Client: The target is a bacterial thiamine-binding protein domain-containing protein, possibly a single domain of it. Its largely helical site mixes leucines and alanines with acidic and neutral polar groups. How can an antibody cover the greasy parts while satisfying the polar ones?

The target sequence is: MLVLFSTFPVDKGESLSSEVARVIQLIDDSGLNYQTTAMGTLIEGEWDQVMALVKQCHMALRQSSRRVYTRLTIDDREGAKDQLTGKVASIETRLGKGIRK

The starting Fv, with heavy (HC) and light (LC) variable domains each numbered sequentially, is: VH: EVQLVESGAEVKKPGASVKVSCKASGYGGLVPRIHWVRQAPGQRLEWMGWIIILFGTTKYSQKFQDRVTITRDTSASTAYMELSSLRSEDTAIYYCARPGYHSDYVSGRLTREGFAYWGQGTLVTVSS VL: QSALTQPASVSGSPGQSITISCTGTSSDGEDYGSISWFQQHPGKAPKLMLYDDSKRPSGVSSRFSGSKSGNTASLTISGLQAEDEADYYCSSLDSGQRAVFGGGTKLTVL

Folding the sequences together gives this model.
Amino acid sequence: MLVLFSTFPVDKGESLSSEVARVIQLIDDSGLNYQTTAMGTLIEGEWDQVMALVKQCHMALRQSSRRVYTRLTIDDREGAKDQLTGKVASIETRLGKGIRK
Amino acid sequence: EVQLVESGAEVKKPGASVKVSCKASGYGGLVPRIHWVRQAPGQRLEWMGWIIILFGTTKYSQKFQDRVTITRDTSASTAYMELSSLRSEDTAIYYCARPGYHSDYVSGRLTREGFAYWGQGTLVTVSS
Amino acid sequence: QSALTQPASVSGSPGQSITISCTGTSSDGEDYGSISWFQQHPGKAPKLMLYDDSKRPSGVSSRFSGSKSGNTASLTISGLQAEDEADYYCSSLDSGQRAVFGGGTKLTVL
Repeated sequence: MLVLFSTFPVDKGESLSSEVARVIQLIDDSGLNYQTTAMGTLIEGEWDQVMALVKQCHMALRQSSRRVYTRLTIDDREGAKDQLTGKVASIETRLGKGIRK
Repeated sequence: EVQLVESGAEVKKPGASVKVSCKASGYGGLVPRIHWVRQAPGQRLEWMGWIIILFGTTKYSQKFQDRVTITRDTSASTAYMELSSLRSEDTAIYYCARPGYHSDYVSGRLTREGFAYWGQGTLVTVSS
Repeated sequence: QSALTQPASVSGSPGQSITISCTGTSSDGEDYGSISWFQQHPGKAPKLMLYDDSKRPSGVSSRFSGSKSGNTASLTISGLQAEDEADYYCSSLDSGQRAVFGGGTKLTVL
């Protein structure tokens, strides 16, 4: 299952970047395949895993914010696997050297 | 702000089991991946395994896989390491540890640091 | 499974530079990945000094630097100070986040 996920607090103003970093850290800690994009984070995993991670990210922000906005787009295809551009994500996870940014 | 707090020291007899806890705090309810590392007196650090607290998924060192069980309580953000069939050579300090993260706010890139966060250590003494 | 080999001890005088080596071997020919370095004073948990071969975490003095060439990583401490006397460990994480630690190096400041 491939999911486009974004979540952010709507009452945090200038601290938004630190809250986004907390969310990405949690996604990285999950061990699920993911790739950050300009439109949010692509996450690949089984239904229960992805939904547990989404809930955890949302609830982590709700502990410090009264209002959290979350978007989730789900593409669930029978038998589909390795739908992320895994070489780019693998390079960023292992090394980070030589990758433009 | 990020803290890993372990349970207190333990004294055990050979053949018993010990269960050490590691509570993660400081992330507003984040549930991290926790590694277990031990150090016998005068010896090197030895990696024992890790758990992803959210899923309960584990990976064990080949050396310890037959005697170690790592579990968690997701609601408490706590990992547990249980070592069975204790021997005198299992006398050691048992640490929990996790990677840190560096956020480059200019590029927006998140980089995983090495083990930036360590618990205080739990001394387990195995003696007759 | 990889092994990391460090010298048992090194020594230096205040103000000197010293280098601690960490040489990796792989039983199946795999690269042993990026190297972290830890400082451990007696009775304390290890402290991360370097990661990703040469990067310093926030709050670590620029006197600590790292490099890697082939299968050998190096920790260099310049301007040696008495408080640098400690045990130093190298470590690597593989793609499955399995960790390997070196045997440790005792640094004595004379």

Consultant: Every structure and verdict here expresses a prediction model's judgment of the interface, with no laboratory measurement behind it. Initially, HC L30, I52, L54 and F55 lie against a patch including target L26, S30, L32 and A52. HC R98, R109 and R112 form salt bridges with target D29, E92 and D28, respectively. This design is our first reference.

Client: What happens with I to S at position 52 and Y to R at position 101, both in HC?

Consultant: The calculation strongly disfavors the pair. HC I52 rests on target S30, while HC Y101 lies over target Q25, D28 and D29, hydrogen bonding to the aspartates. Arginine might seem suited to those acids, but the variant has no reliable placement. Either change could be responsible.

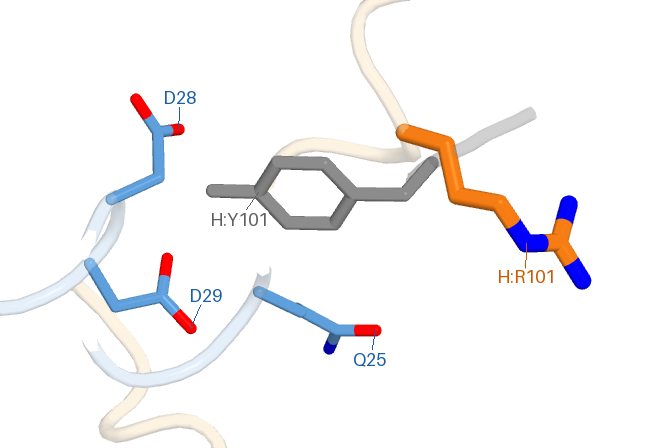
HC Y to R at position 101 is shown near target Q25, D28 and D29, with the old side chain gray, the new one orange and target residues blue. Throughout, dashed lines are the polar contacts of just the one model drawn; the description keeps to bonds found in a majority of the models.

Client: And HC R to L at position 33 with R to T at position 112?

Consultant: That design is much less likely to bind, by the model. HC R33 only grazes target D28 through G31, but HC R112 pairs with D28. No dependable arrangement emerges, perhaps because an acidic stretch loses its positive neighbors.

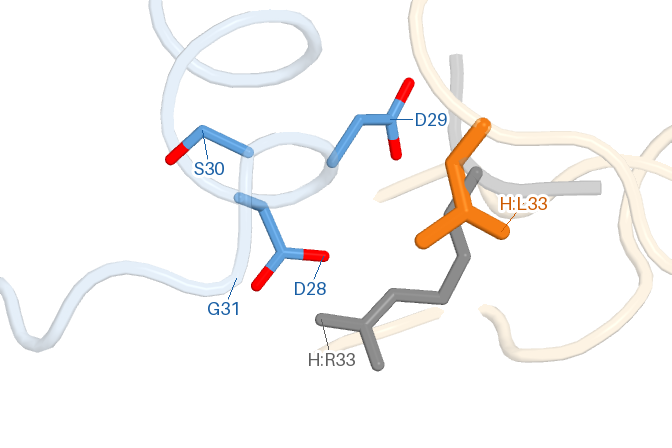
HC R to L at position 33 appears beside target D28, D29, S30 and G31.

Client: What about HC G to Q at position 28 and P to A at position 32?

Consultant: These are favored by the calculation and become the reference. HC G28 merely brushes target Q63, whereas the glutamine hydrogen bonds to target Q25 and leans on L26. The alanine loses proline's faint touch on target D29. The binder shifts, bringing HC Y27 against target L26 and A60, and HC V31 against L26. Better coverage of that leucine may explain the gain, though neither change is isolated.

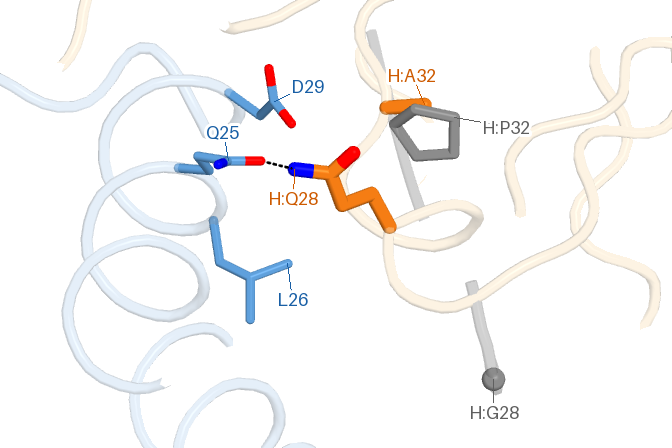
HC G to Q at position 28 and P to A at position 32 are drawn with target Q25, L26 and D29.

Client: How do HC Y to E at position 101 and D to L at position 104 fare?

Consultant: By the model, binding becomes far less likely. The binder sits differently, and glutamate keeps none of tyrosine's contacts with target Q25, D28, D29 and I91. The aspartates plausibly repel it. At HC position 104, a glancing contact with target L95 gives way to one with Q56.

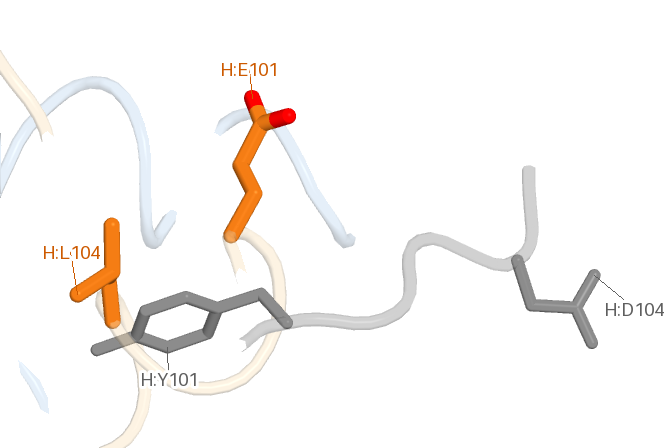
The view shows HC Y to E at position 101 and D to L at position 104.

Client: Take HC L to G at position 54 with S to A at position 103.

Consultant: This is heavily disfavored by the calculation, which cannot settle on a placement. HC L54 fits against target A52 and Q56, while HC S103 just skims target A21, Q25 and L95. Losing leucine's nonpolar bulk seems the likelier cause.

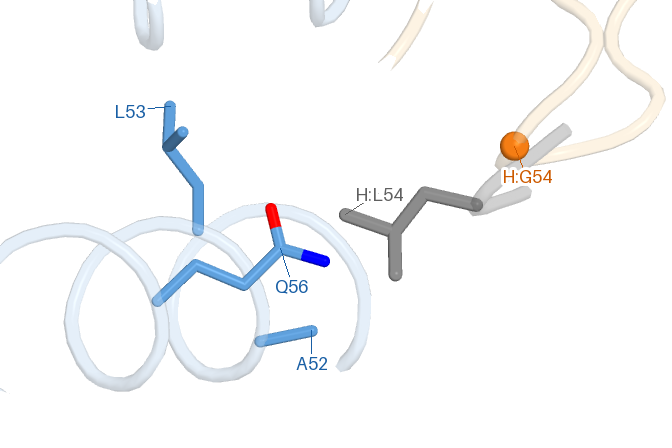
HC L to G at position 54 is shown with target A52, L53 and Q56.

Client: What does HC I to H at position 52 do alone?

Consultant: It makes binding much less likely in the model. Isoleucine sits against target S30, but with histidine the docking becomes uncertain. As with serine earlier, a more polar group may suit this spot poorly.

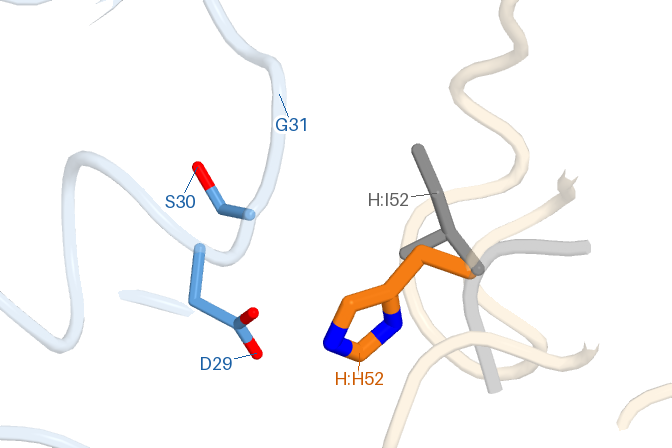
HC I to H at position 52 appears near target D29, S30 and G31.

Client: And HC E to M at position 113?

Consultant: The calculation favors it, so it joins the reference. Neither side chain touches the target consistently, but HC G108 gains a backbone-to-backbone hydrogen bond with target L95. The effect may be indirect, through the shape of CDR-H3 or reduced negative charge near an acidic site.

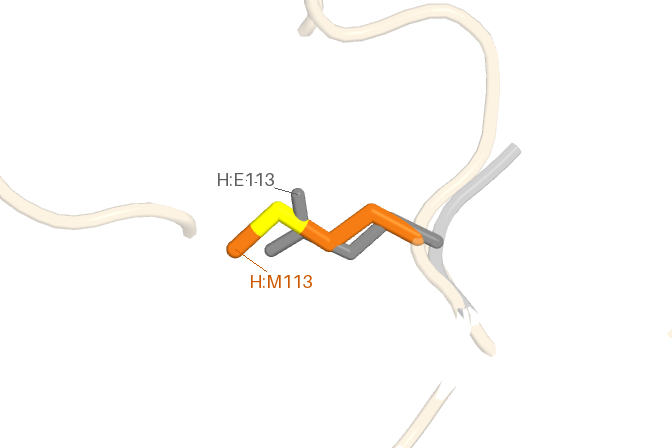
The close-up shows HC E to M at position 113.

Client: Consider HC R to F at position 98 and Y to R at position 105.

Consultant: Together they are sharply disfavored by the calculation. Phenylalanine cannot replace the salt bridge to target D29 and scarcely reaches it. Arginine gives up tyrosine's packing on target S17, S18 and L95. As the binder shifts, HC V31 leaves target L26 and Q56, and HC Y101 leaves target I91. A new hydrogen bond from HC Q28 to target R22 apparently cannot compensate.

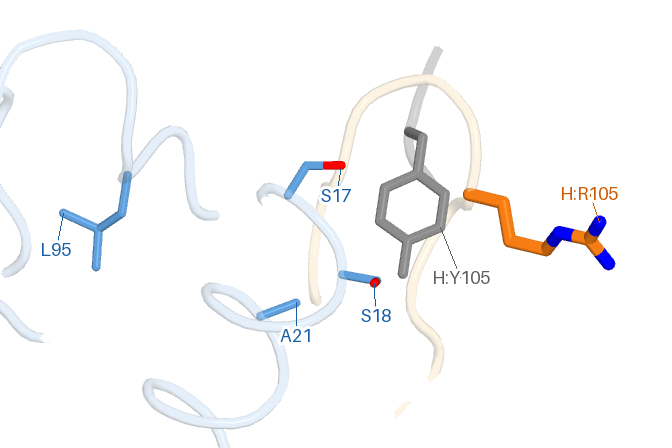
HC Y to R at position 105 is drawn with target S17, S18, A21 and L95.

Client: What of HC L to W at position 54 with F to Y at position 55?

Consultant: The model finds this pair far less likely to bind and offers no convincing complex. In the reference, HC L54 meets target A52, L53 and Q56, and HC F55 meets target S30, L32 and Q49. The larger replacements may crowd this patch.

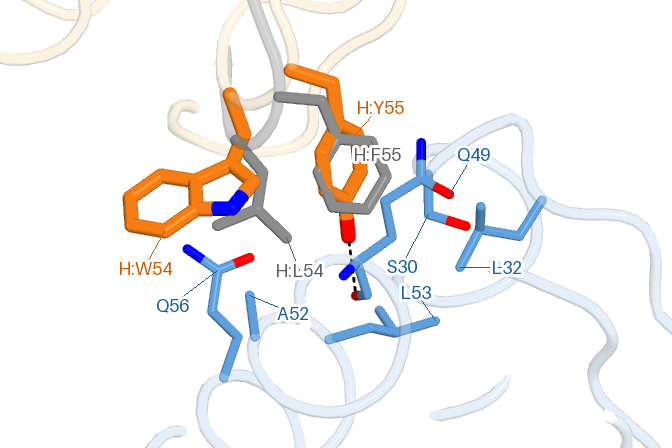
HC L to W at position 54 and F to Y at position 55 appear with target S30, L32, Q49, A52, L53 and Q56.

Client: How about HC R to P at position 109?

Consultant: It is disfavored by a wide margin in the calculation. The salt bridge to target E92 disappears, and proline makes no lasting contact. HC Y101 also loses target I91, and HC Y105 loses target S18 and L95, suggesting that proline's constrained backbone disturbs the loop.

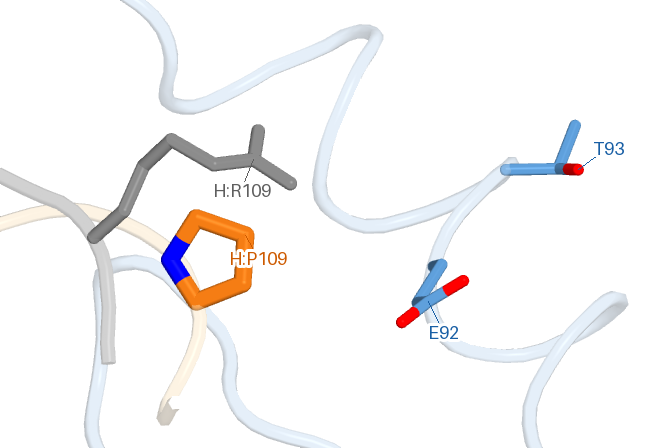
HC R to P at position 109 is shown beside target E92 and T93.

Client: Suppose HC takes Q to G at position 28 and F to L at position 115.

Consultant: That design is more likely to bind, by the model, and becomes the reference. The restored glycine hardly reaches target L26, where glutamine packs, and neither residue at HC position 115 holds a target contact. HC Y27 and R33 gain hydrogen bonds to the backbones of target R22 and D29, respectively. Yet HC L30 leaves target Q56, HC I52 leaves target S30, and HC R98 loses its salt bridge. These contacts do not clearly explain the gain.

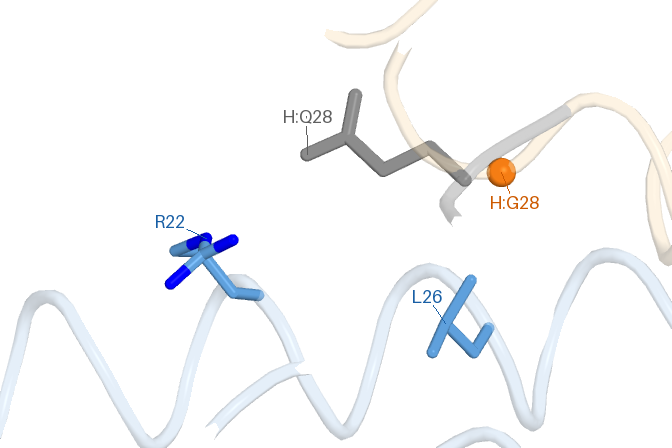
HC Q to G at position 28 is drawn near target R22 and L26.

Client: What follows from HC L to S at position 54 and Y to N at position 101?

Consultant: The calculation strongly disfavors them, leaving the binder's position unresolved. Serine offers little of leucine's surface to target A52 and Q56. Asparagine can hydrogen bond, but probably cannot span target Q25, D28 and D29 as tyrosine does.

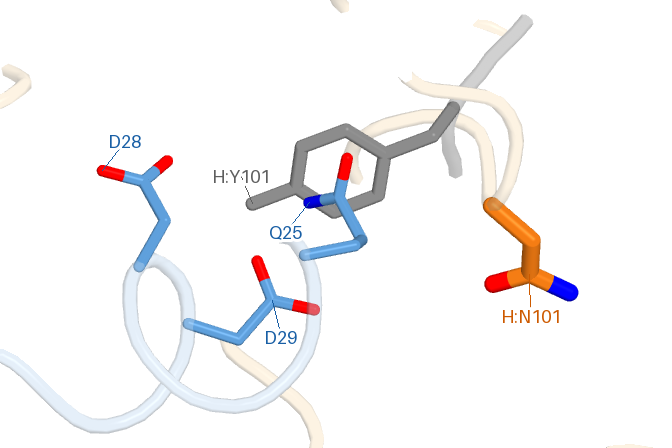
HC Y to N at position 101 appears with target Q25, D28 and D29.

Client: And HC Y to R at position 27?

Consultant: Predicted binding becomes much less likely. Tyrosine covers target R22, Q25, L26 and A60 while hydrogen bonding to R22's backbone. Arginine yields no trustworthy placement, plausibly because it removes the ring and brings positive charge near target R22.

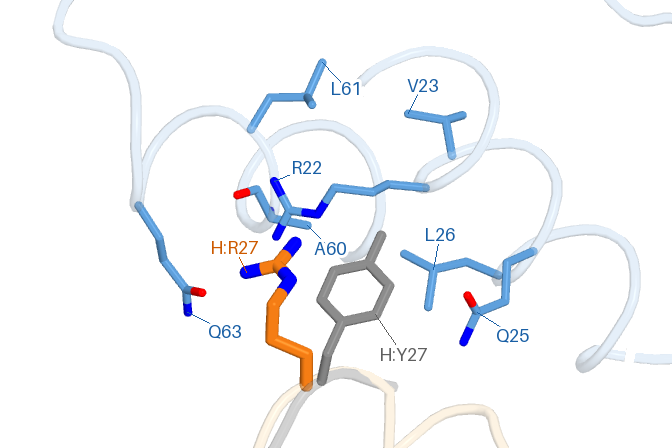
HC Y to R at position 27 is shown among target R22, V23, Q25, L26, A60, L61 and Q63.

Client: What about HC L to F at position 54?

Consultant: It is greatly disfavored by the calculation. Phenylalanine keeps target A52 but loses Q56, and HC V31 comes off target D29, S30 and Q56. HC I52, R98 and Y105 regain contacts with target S30, D29 and S17, respectively, without rescuing the design. Shape seems to matter here as well as hydrophobicity.

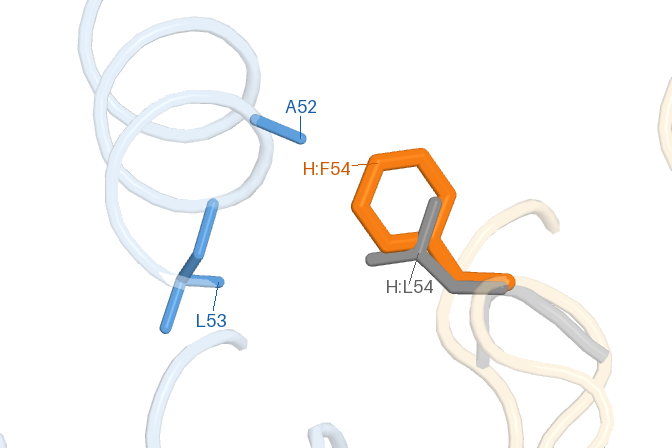
HC L to F at position 54 is drawn against target A52 and L53.

Client: How does HC F to E at position 55 compare?

Consultant: The model rates it far less likely to bind, with no settled arrangement. A carboxylate probably makes a poor substitute for the ring lying on target S30, L32 and Q49.

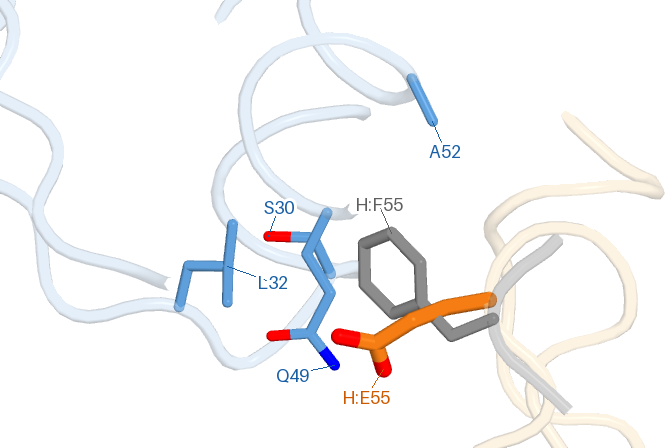
HC F to E at position 55 appears near target S30, L32, Q49 and A52.

Client: And HC F to Y at position 55 alone?

Consultant: This too is strongly disfavored by the calculation. Merely adding a hydroxyl to the ring against target S30, L32 and Q49 leaves the docking uncertain, perhaps through crowding or burial of a polar group. The earlier paired result therefore cannot be pinned on tryptophan.

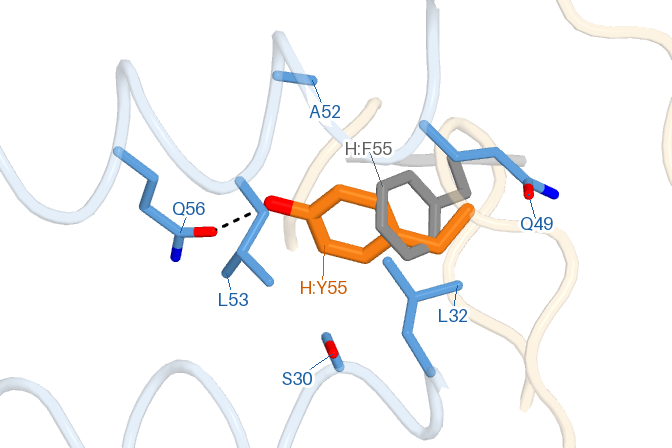
HC F to Y at position 55 is shown with target S30, L32, Q49, A52, L53 and Q56.

Client: Which design comes out best overall?

Consultant: The current reference, which has a confidently modelled interface and is far more likely to bind than the start, by the model. It carries HC P to A at position 32, E to M at position 113 and F to L at position 115, none in steady target contact. LC is unchanged.

Its sequence is: VH: EVQLVESGAEVKKPGASVKVSCKASGYGGLVARIHWVRQAPGQRLEWMGWIIILFGTTKYSQKFQDRVTITRDTSASTAYMELSSLRSEDTAIYYCARPGYHSDYVSGRLTRMGLAYWGQGTLVTVSS VL: QSALTQPASVSGSPGQSITISCTGTSSDGEDYGSISWFQQHPGKAPKLMLYDDSKRPSGVSSRFSGSKSGNTASLTISGLQAEDEADYYCSSLDSGQRAVFGGGTKLTVL

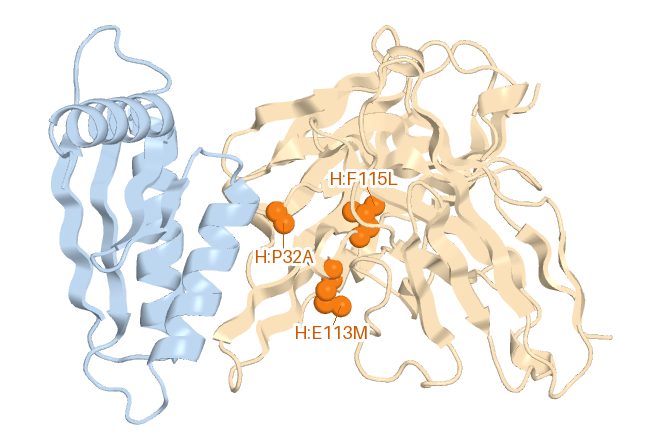
The final complex shows the target in pale blue, the binder in pale orange and side chains differing from the start as orange spheres.

Client: So what does this target want?

Consultant: The predictions favor aromatic and aliphatic cover combined with well-placed hydrogen bonds. HC Y27 and V31 cover target L26, and HC L110 lies on target I24 and Q25. Leucine at HC position 54 suits target A52 and Q56, while an unsubstituted phenyl ring at HC position 55 suits target L32 and its neighbors. Around target D28 and D29, the favored arrangement uses HC Y101 for packing and hydrogen bonds, R112 for a salt bridge and R33 for a backbone hydrogen bond.

The predictions argue against arginine at HC position 27, histidine at 52, phenylalanine at 54, glutamate or tyrosine at 55, and proline at 109. Shrinking HC L54 or replacing HC Y101 also looks unwise, although that evidence comes only from paired changes.